# Nanobody mutants against an OsmC family peroxiredoxin

Target, an OsmC family peroxiredoxin from Pseudomonadota: MEIKLKPKTFGPVFIHTDQQRTIRYGRSDDSVDQVAPPTDSPADTLLFSLGACIAISLQMQAEKNEITLDAFQVQVTSKKAEDLPNRFDCFEVLIPRSIFEDSEFAESLLRSAKSICTVSNTLNAEVTLTLI

Starting nanobody, numbered sequentially along the chain: EVQLAESGGGLVEPGGSLRLSCAASGRDFSRLTMGWGRQAPGKQRELVATINRFGFTYYVDSVKGRFTISRDNAKNTVYLQMNSLKPEDTAVYYCNALRGFYGGTITESWGQGTQVTVSS

Modelled complex:
Amino acid sequence: MEIKLKPKTFGPVFIHTDQQRTIRYGRSDDSVDQVAPPTDSPADTLLFSLGACIAISLQMQAEKNEITLDAFQVQVTSKKAEDLPNRFDCFEVLIPRSIFEDSEFAESLLRSAKSICTVSNTLNAEVTLTLI
Amino acid sequence: EVQLAESGGGLVEPGGSLRLSCAASGRDFSRLTMGWGRQAPGKQRELVATINRFGFTYYVDSVKGRFTISRDNAKNTVYLQMNSLKPEDTAVYYCNALRGFYGGTITESWGQGTQVTVSS
Repeated sequence: MEIKLKPKTFGPVFIHTDQQRTIRYGRSDDSVDQVAPPTDSPADTLLFSLGACIAISLQMQAEKNEITLDAFQVQVTSKKAEDLPNRFDCFEVLIPRSIFEDSEFAESLLRSAKSICTVSNTLNAEVTLTLI
Repeated sequence: EVQLAESGGGLVEPGGSLRLSCAASGRDFSRLTMGWGRQAPGKQRELVATINRFGFTYYVDSVKGRFTISRDNAKNTVYLQMNSLKPEDTAVYYCNALRGFYGGTITESWGQGTQVTVSS
């Protein structure tokens, strides 16, 4: 009997952004330099798209509030649902807390960024933003 | 709200090892991002390592390759294996629990801490 174990998790994938909203992609936290997501995994491409949308939304909301965010990098992970049909169960986006002055500002910016992030709001799965 | 209790700290010589444990009480442990922070005398608390609900880990550069965070959801416990310890690792180590944002407030809990001292 051959046992094929499907991955229970997806990622990590990394997205870097700056004040010009330049986006770079990577699969290692120290090598986030690609101008486009790798084309070999549709699942990873979705994670990259989610991370980019959140990162850009944060920069857009910061700019709207006349706040400058230092360049930063987010990490996206997910897991496969345990039941059928095959789908992502939920997502977690890790965001460095160091780009925020304090937790009240962070909550305000995360709330407004989440509200405008089309990709996140379109997914039929929980997207959790976690400050590290 | 989750309650966190650290253990496993102590005095160790440079190059030695310690394993910290953090017992979490409360519901939803498996949905939390768990972590370890540390605070050296006269310095601000810094996050050292995290492990998210899926088992993915993050480490600050100063501990990469030396520290390993892990979790056991059945026991509501998170661990930090610290190898190749240096005097610079001397600090009070705190267990941390983060409930991420997805429609409410950001919630963070810290334990009481356990002392790690690395000296000859």

All structures and effects on binding described here were computed, not measured.

## F56→Y/Y102→F

The first mutant combined F56→Y in CDR2 with Y102→F in CDR3, and its predicted affinity was lower than that of the starting design. Binder F56 had rested against target T9, G11, P12 and T77, and binder Y102 against target E126 and T128. Moving a hydroxyl from one ring to the other left no reliable pose, and the start remained the incumbent.

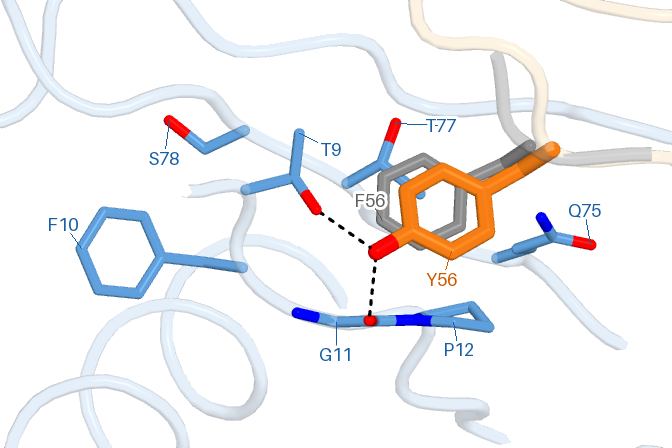
F56→Y near target T9, G11, P12 and T77, with the old side chain gray, the new one orange and target residues blue. These views use one predicted model apiece and draw its polar contacts as dashes; the text follows the consensus of the predictions, so the two can differ.

## F56→Y

F56→Y alone also came out behind in the prediction and was dropped. The complex again could not be modelled with confidence, so the added hydroxyl was enough to unsettle it. The surface around target G11 and P12 may lack the room or the polar partner that a tyrosine needs.

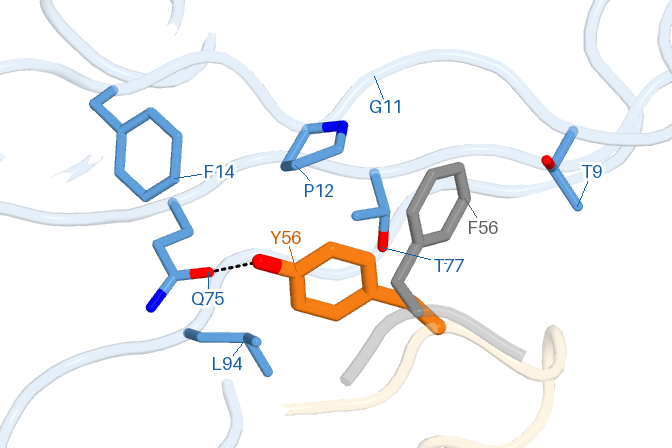
F56→Y among target T9, G11, P12, F14 and T77.

## R99→K

With R99→K in CDR3, predicted binding was far stronger. The arginine had made no lasting contact, whereas the lysine formed a salt bridge with target E107 and a hydrogen bond to S103. It also lay against target L131, and their backbones hydrogen-bonded. Since both residues are positive, the slimmer lysine probably fitted better between the target's helix and strand.

Elsewhere, binder T50 and L98 gained contact with target I132, and binder F54 with target F91. Binder L47, K64 and F101 lost contact with target I132, D29 and L110, respectively. This mutant became the incumbent.

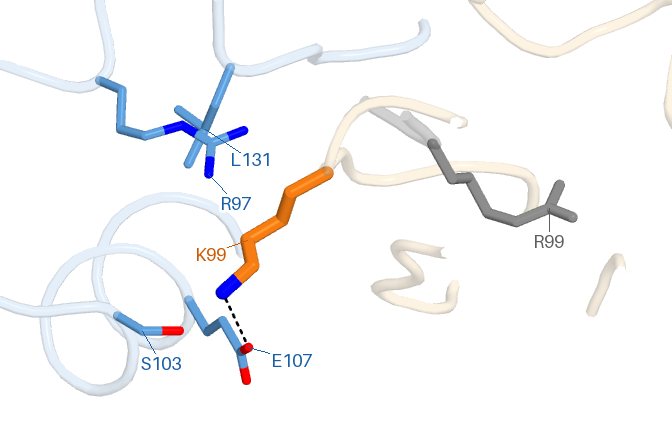
R99→K near target R97, S103, E107 and L131, with the old binder laid onto the new pose.

## I106→L

Predicted affinity was lower for I106→L in CDR3, which was not kept. The isoleucine had touched target E107 and R111. The leucine reached target A106, E107, L110 and L131 and made a backbone hydrogen bond to E107. However, binder K99 lost its salt bridge to that glutamate and sat near the like-charged target R97. Disturbing the lysine may have cost more than the broader packing gained.

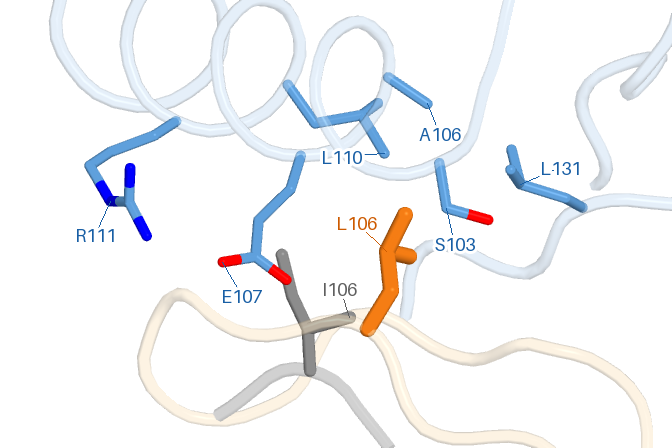
I106→L beside target A106, E107, L110, R111 and L131.

## T50→D/G100→P

T50→D in CDR2 with G100→P in CDR3 fell far behind the incumbent in the prediction, gave no dependable pose and was discarded. Binder T50 had contacted target I132, and binder G100 had skimmed the target strand from L129 to L131. Either a charge beside isoleucine or a rigid proline next to K99 could have been responsible.

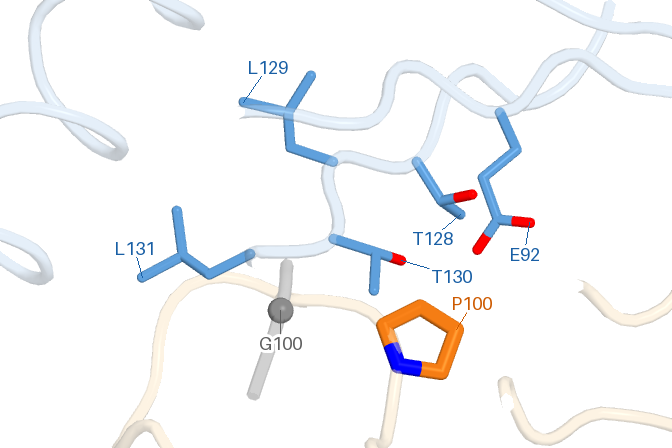
G100→P near target E92 and T128 to L131.

## R53→Q/L98→T

R53→Q in CDR2 and L98→T in CDR3 together gave weaker predicted binding and were not retained. Binder R53 had touched target C90 and formed a salt bridge with E126, while the neutral glutamine hydrogen-bonded to target E92 instead. Binder L98 had covered target T130 and I132, but threonine only grazed R97 and T130. Binder K99 also lost its polar links to target S103, E107 and L131, which plausibly contributed.

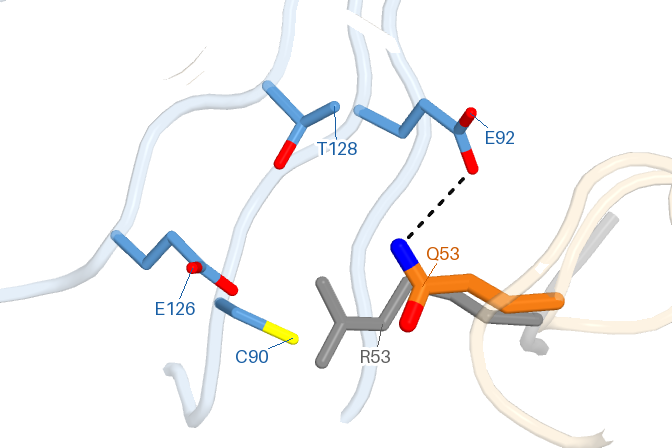
R53→Q near target C90, E92, E126 and T128.

## T33→A/G100→L

The mutant carrying T33→A in CDR1 and G100→L in CDR3 had lower predicted affinity, so the incumbent stood. Alanine lacked the hydroxyl with which binder T33 had bonded to target E92, and it kept little contact with T130. The leucine settled against target T128 and T130, but binder T50, R53 and F54 lost contact with target I132, C90 and F91, respectively. The cost could not be assigned to either edit.

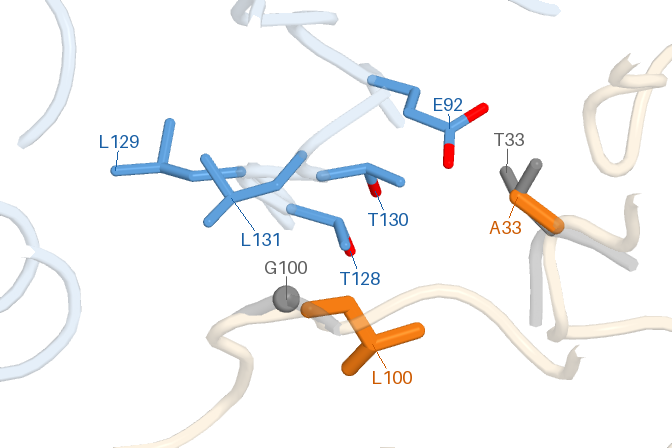
G100→L and T33→A near target E92 and T128 to L131.

## G100→N

On its own, G100→N weakened predicted binding and was set aside. Like leucine, the asparagine met target T128 and T130, where glycine had only brushed the strand. Binder Y102 lost its hydrogen bond and packing with target T130, and binder T50 left target I132. A side chain here may crowd its neighbours or restrict a backbone shape that glycine allows.

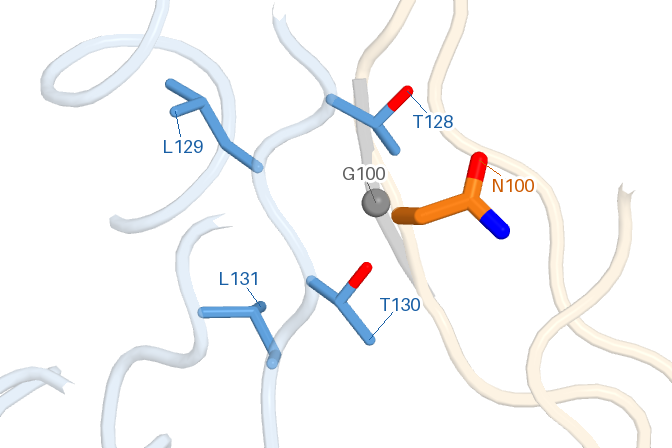
G100→N along target T128 to L131.

## L98→P/F101→L

Two CDR3 edits, L98→P/F101→L, came out ahead in the prediction and were carried forward. Binder L101 preserved the phenylalanine's contacts with target R111, K114 and L129, including the backbone hydrogen bond to L129, so an aromatic ring appeared unnecessary. The proline only grazed the target, giving up the leucine's packing against T130 and I132.

Binder K99 gained packing against target E107, and the backbone of binder G104 bonded to target R111, although binder T50 and Y102 lost contact with target I132 and T130, respectively. Proline may have steadied the loop, or leucine may have fitted better, but neither edit was tested alone.

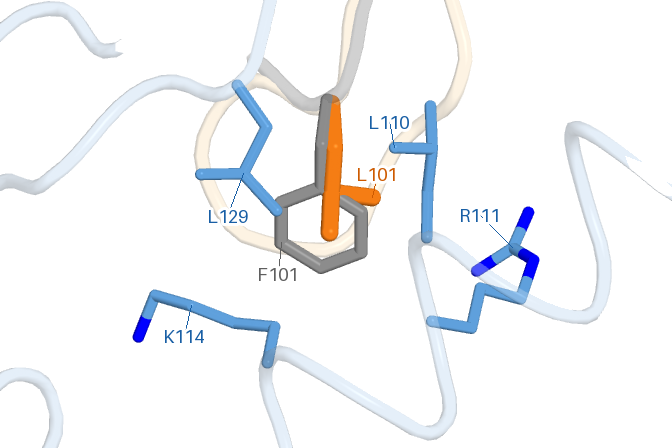
F101→L among target L110, R111, K114 and L129.

## G100→D/Y102→Q

Predicted affinity was much lower with G100→D/Y102→Q, and neither edit was kept. Both new side chains touched target T128, as the tyrosine had. However, binder G103 lost its backbone hydrogen bond to target E126, and binder K99 its packing against target E107. Beyond replacing the glycine, the aspartate brought negative charge toward a surface bearing target E92 and E126, a possible further penalty.

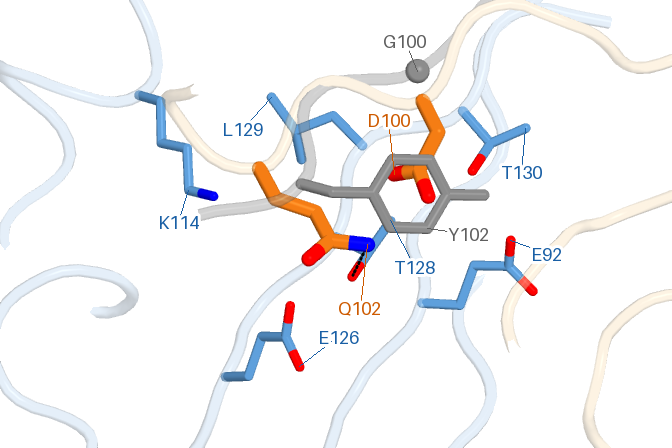
Y102→Q and G100→D near target E92, E126, T128 and T130.

## G104→D/T107→Y

G104→D/T107→Y, both in CDR3, gave higher predicted affinity and became the incumbent. Binder D104 retained the glycine's backbone hydrogen bond to target R111, and binder position 107 made no persistent contact before or after. The contacts therefore did not explain the gain. Aspartate might complement the nearby arginine's charge, but no salt bridge was seen.

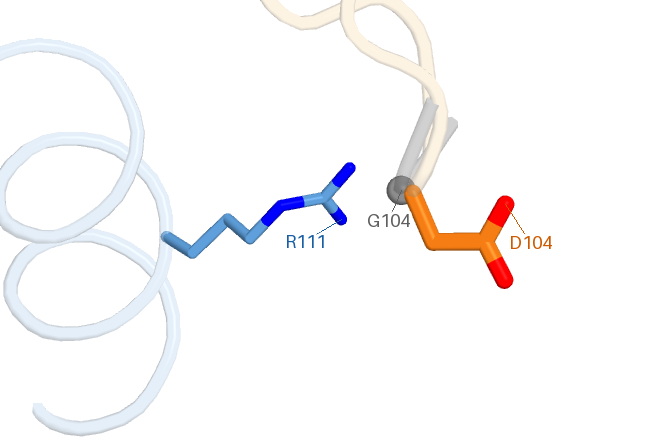
G104→D beside target R111.

## F54→L/Y102→V

F54→L in CDR2 with Y102→V in CDR3 finished behind in the prediction and was dropped. Binder F54 had spanned target T77, S78, K79, C90 and F91, whereas leucine no longer reached C90 or F91. The valine still touched target T128. Binder L47 and Y58 lost target I132, though binder P98 gained it, and binder E108 came near the like-charged target E107. Reduced coverage of the target's strands was one plausible cause.

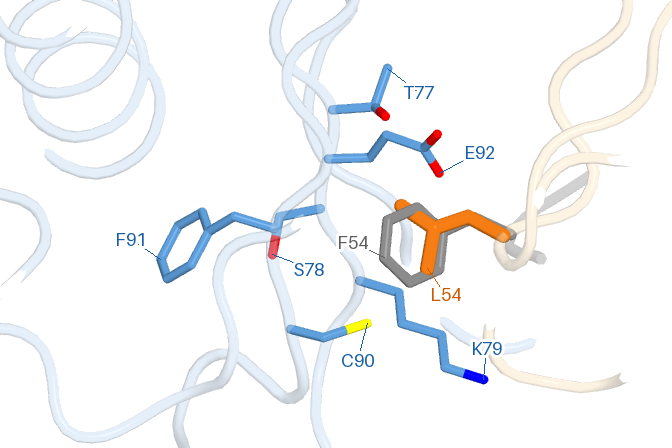
F54→L against target T77, S78, K79, C90 and F91.

## Y102→P/D104→V

For Y102→P/D104→V, predicted binding was far weaker, and the incumbent was unchanged. Binder Y102 had lain against target T128, and the backbone of binder D104 had bonded to target R111, but the mutant could not be placed reliably. Proline and β-branched valine both restrict the backbone, so either might have distorted the CDR3 turn.

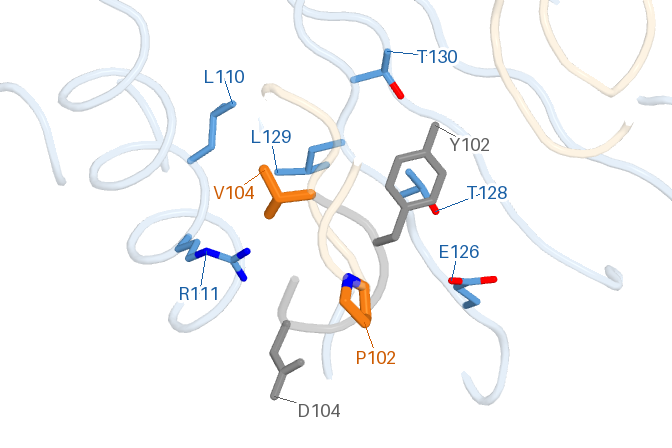
Y102→P and D104→V near target R111, E126 and T128.

## F54→L/F56→M

Replacing both CDR2 phenylalanines, in F54→L/F56→M, lowered predicted affinity sharply, and the mutant was discarded. Binder L54 kept only target S78 and K79, while binder M56 held target P12 and T77 but lost T9 and G11. The aliphatic side chains apparently covered this surface less well than the flat rings had.

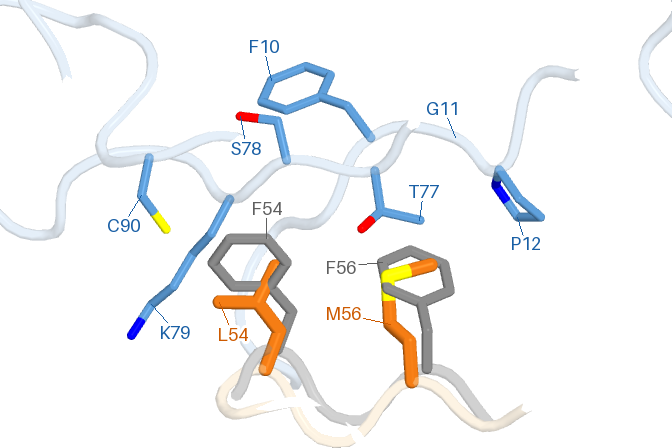
F54→L and F56→M near target G11, P12, T77, S78, K79 and C90.

## Y102→T/I106→N

The prediction put Y102→T/I106→N well behind the incumbent, which was retained. Binder position 102 shifted its contact from target T128 to E126, and the polar N106 had no stable partner where isoleucine had leaned on target E107. Binder K99 lost its hydrogen bond to target S103 and its packing against L131, and binder F54 lost target F91. As with I106→L, the setback coincided with a disturbed K99.

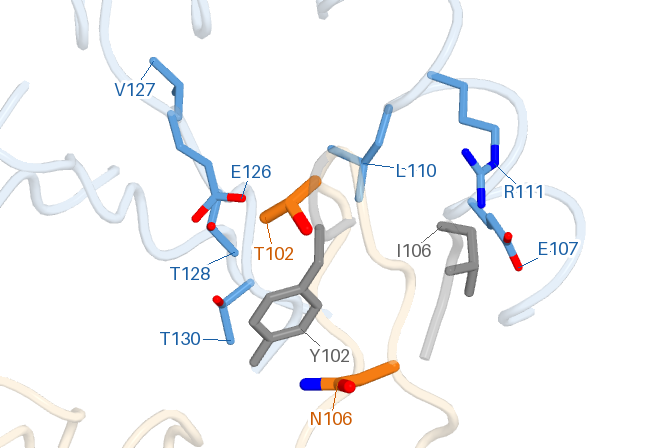
Y102→T and I106→N near target E107, R111, E126 and T128.

## L101→D/G103→L

L101→D/G103→L in CDR3 showed much weaker predicted binding, yielded no trustworthy pose and was not adopted. Binder L101 had nestled among target L110, L129, R111 and K114, a site whose leucines probably disfavor aspartate despite the positive charges nearby. A bulky residue in place of binder G103 might also have disrupted its backbone hydrogen bond to target E126.

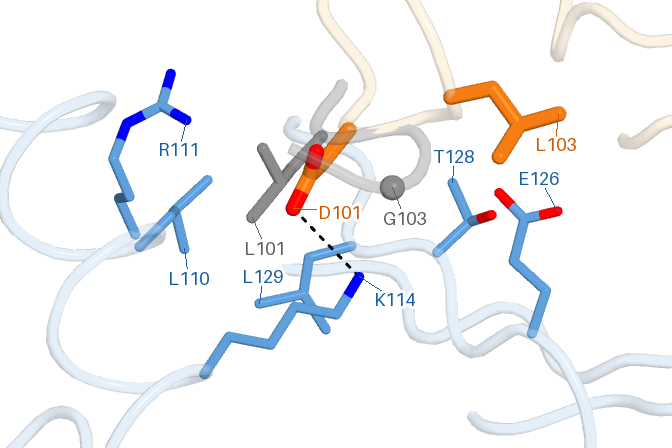
L101→D and G103→L near target L110, R111, K114, E126 and L129.

## L98→P/R99→K/F101→L/G104→D/T107→Y

The best design overall carried these five edits, all in CDR3. Its interface was modelled with confidence, and its predicted affinity was far higher than that of the start.

Final nanobody: EVQLAESGGGLVEPGGSLRLSCAASGRDFSRLTMGWGRQAPGKQRELVATINRFGFTYYVDSVKGRFTISRDNAKNTVYLQMNSLKPEDTAVYYCNAPKGLYGDTIYESWGQGTQVTVSS

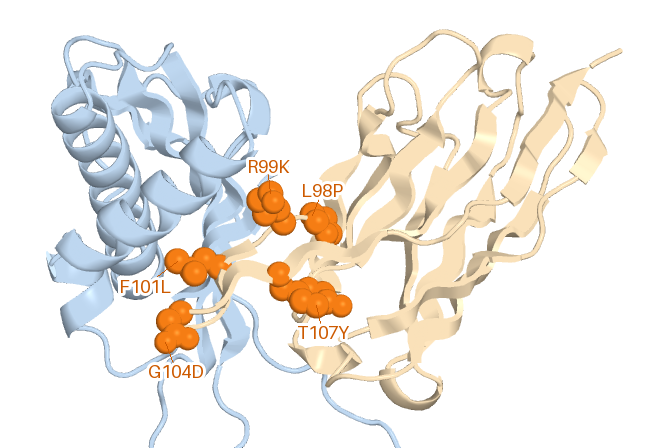
The final complex, with the target pale blue, the binder pale orange and side chains that differ from the start as orange spheres.

On this target, the predictions favored a CDR3 that bonded through its backbone to target E126, L129 and L131 and also engaged the adjoining helix. The clearest preference was for lysine over arginine at binder position 99, facing target S103 and E107. Leucine or phenylalanine at binder 101 occupied the site around target L110 and L129. Glycine at binder 100 and isoleucine at 106 outperformed even replacements that made more contact. Binder P98, D104 and Y107 were favored only as members of pairs.

Outside CDR3, the best model used binder F54 and F56 to cover the target's strands and its loop around P12. Binder R31 and R53 paired with target E126, binder T33 and N52 hydrogen-bonded to target E92, and binder L47 and Y58 lay against target I132. Binder K64 formed a salt bridge with target D29.

The predictions argued against tyrosine at binder 56, a side chain at 100, and neighbouring edits that loosened K99. Mutants that replaced binder F54 or Y102, or put aspartate at 101, also fell behind, although each carried a second edit that may have shared the cost.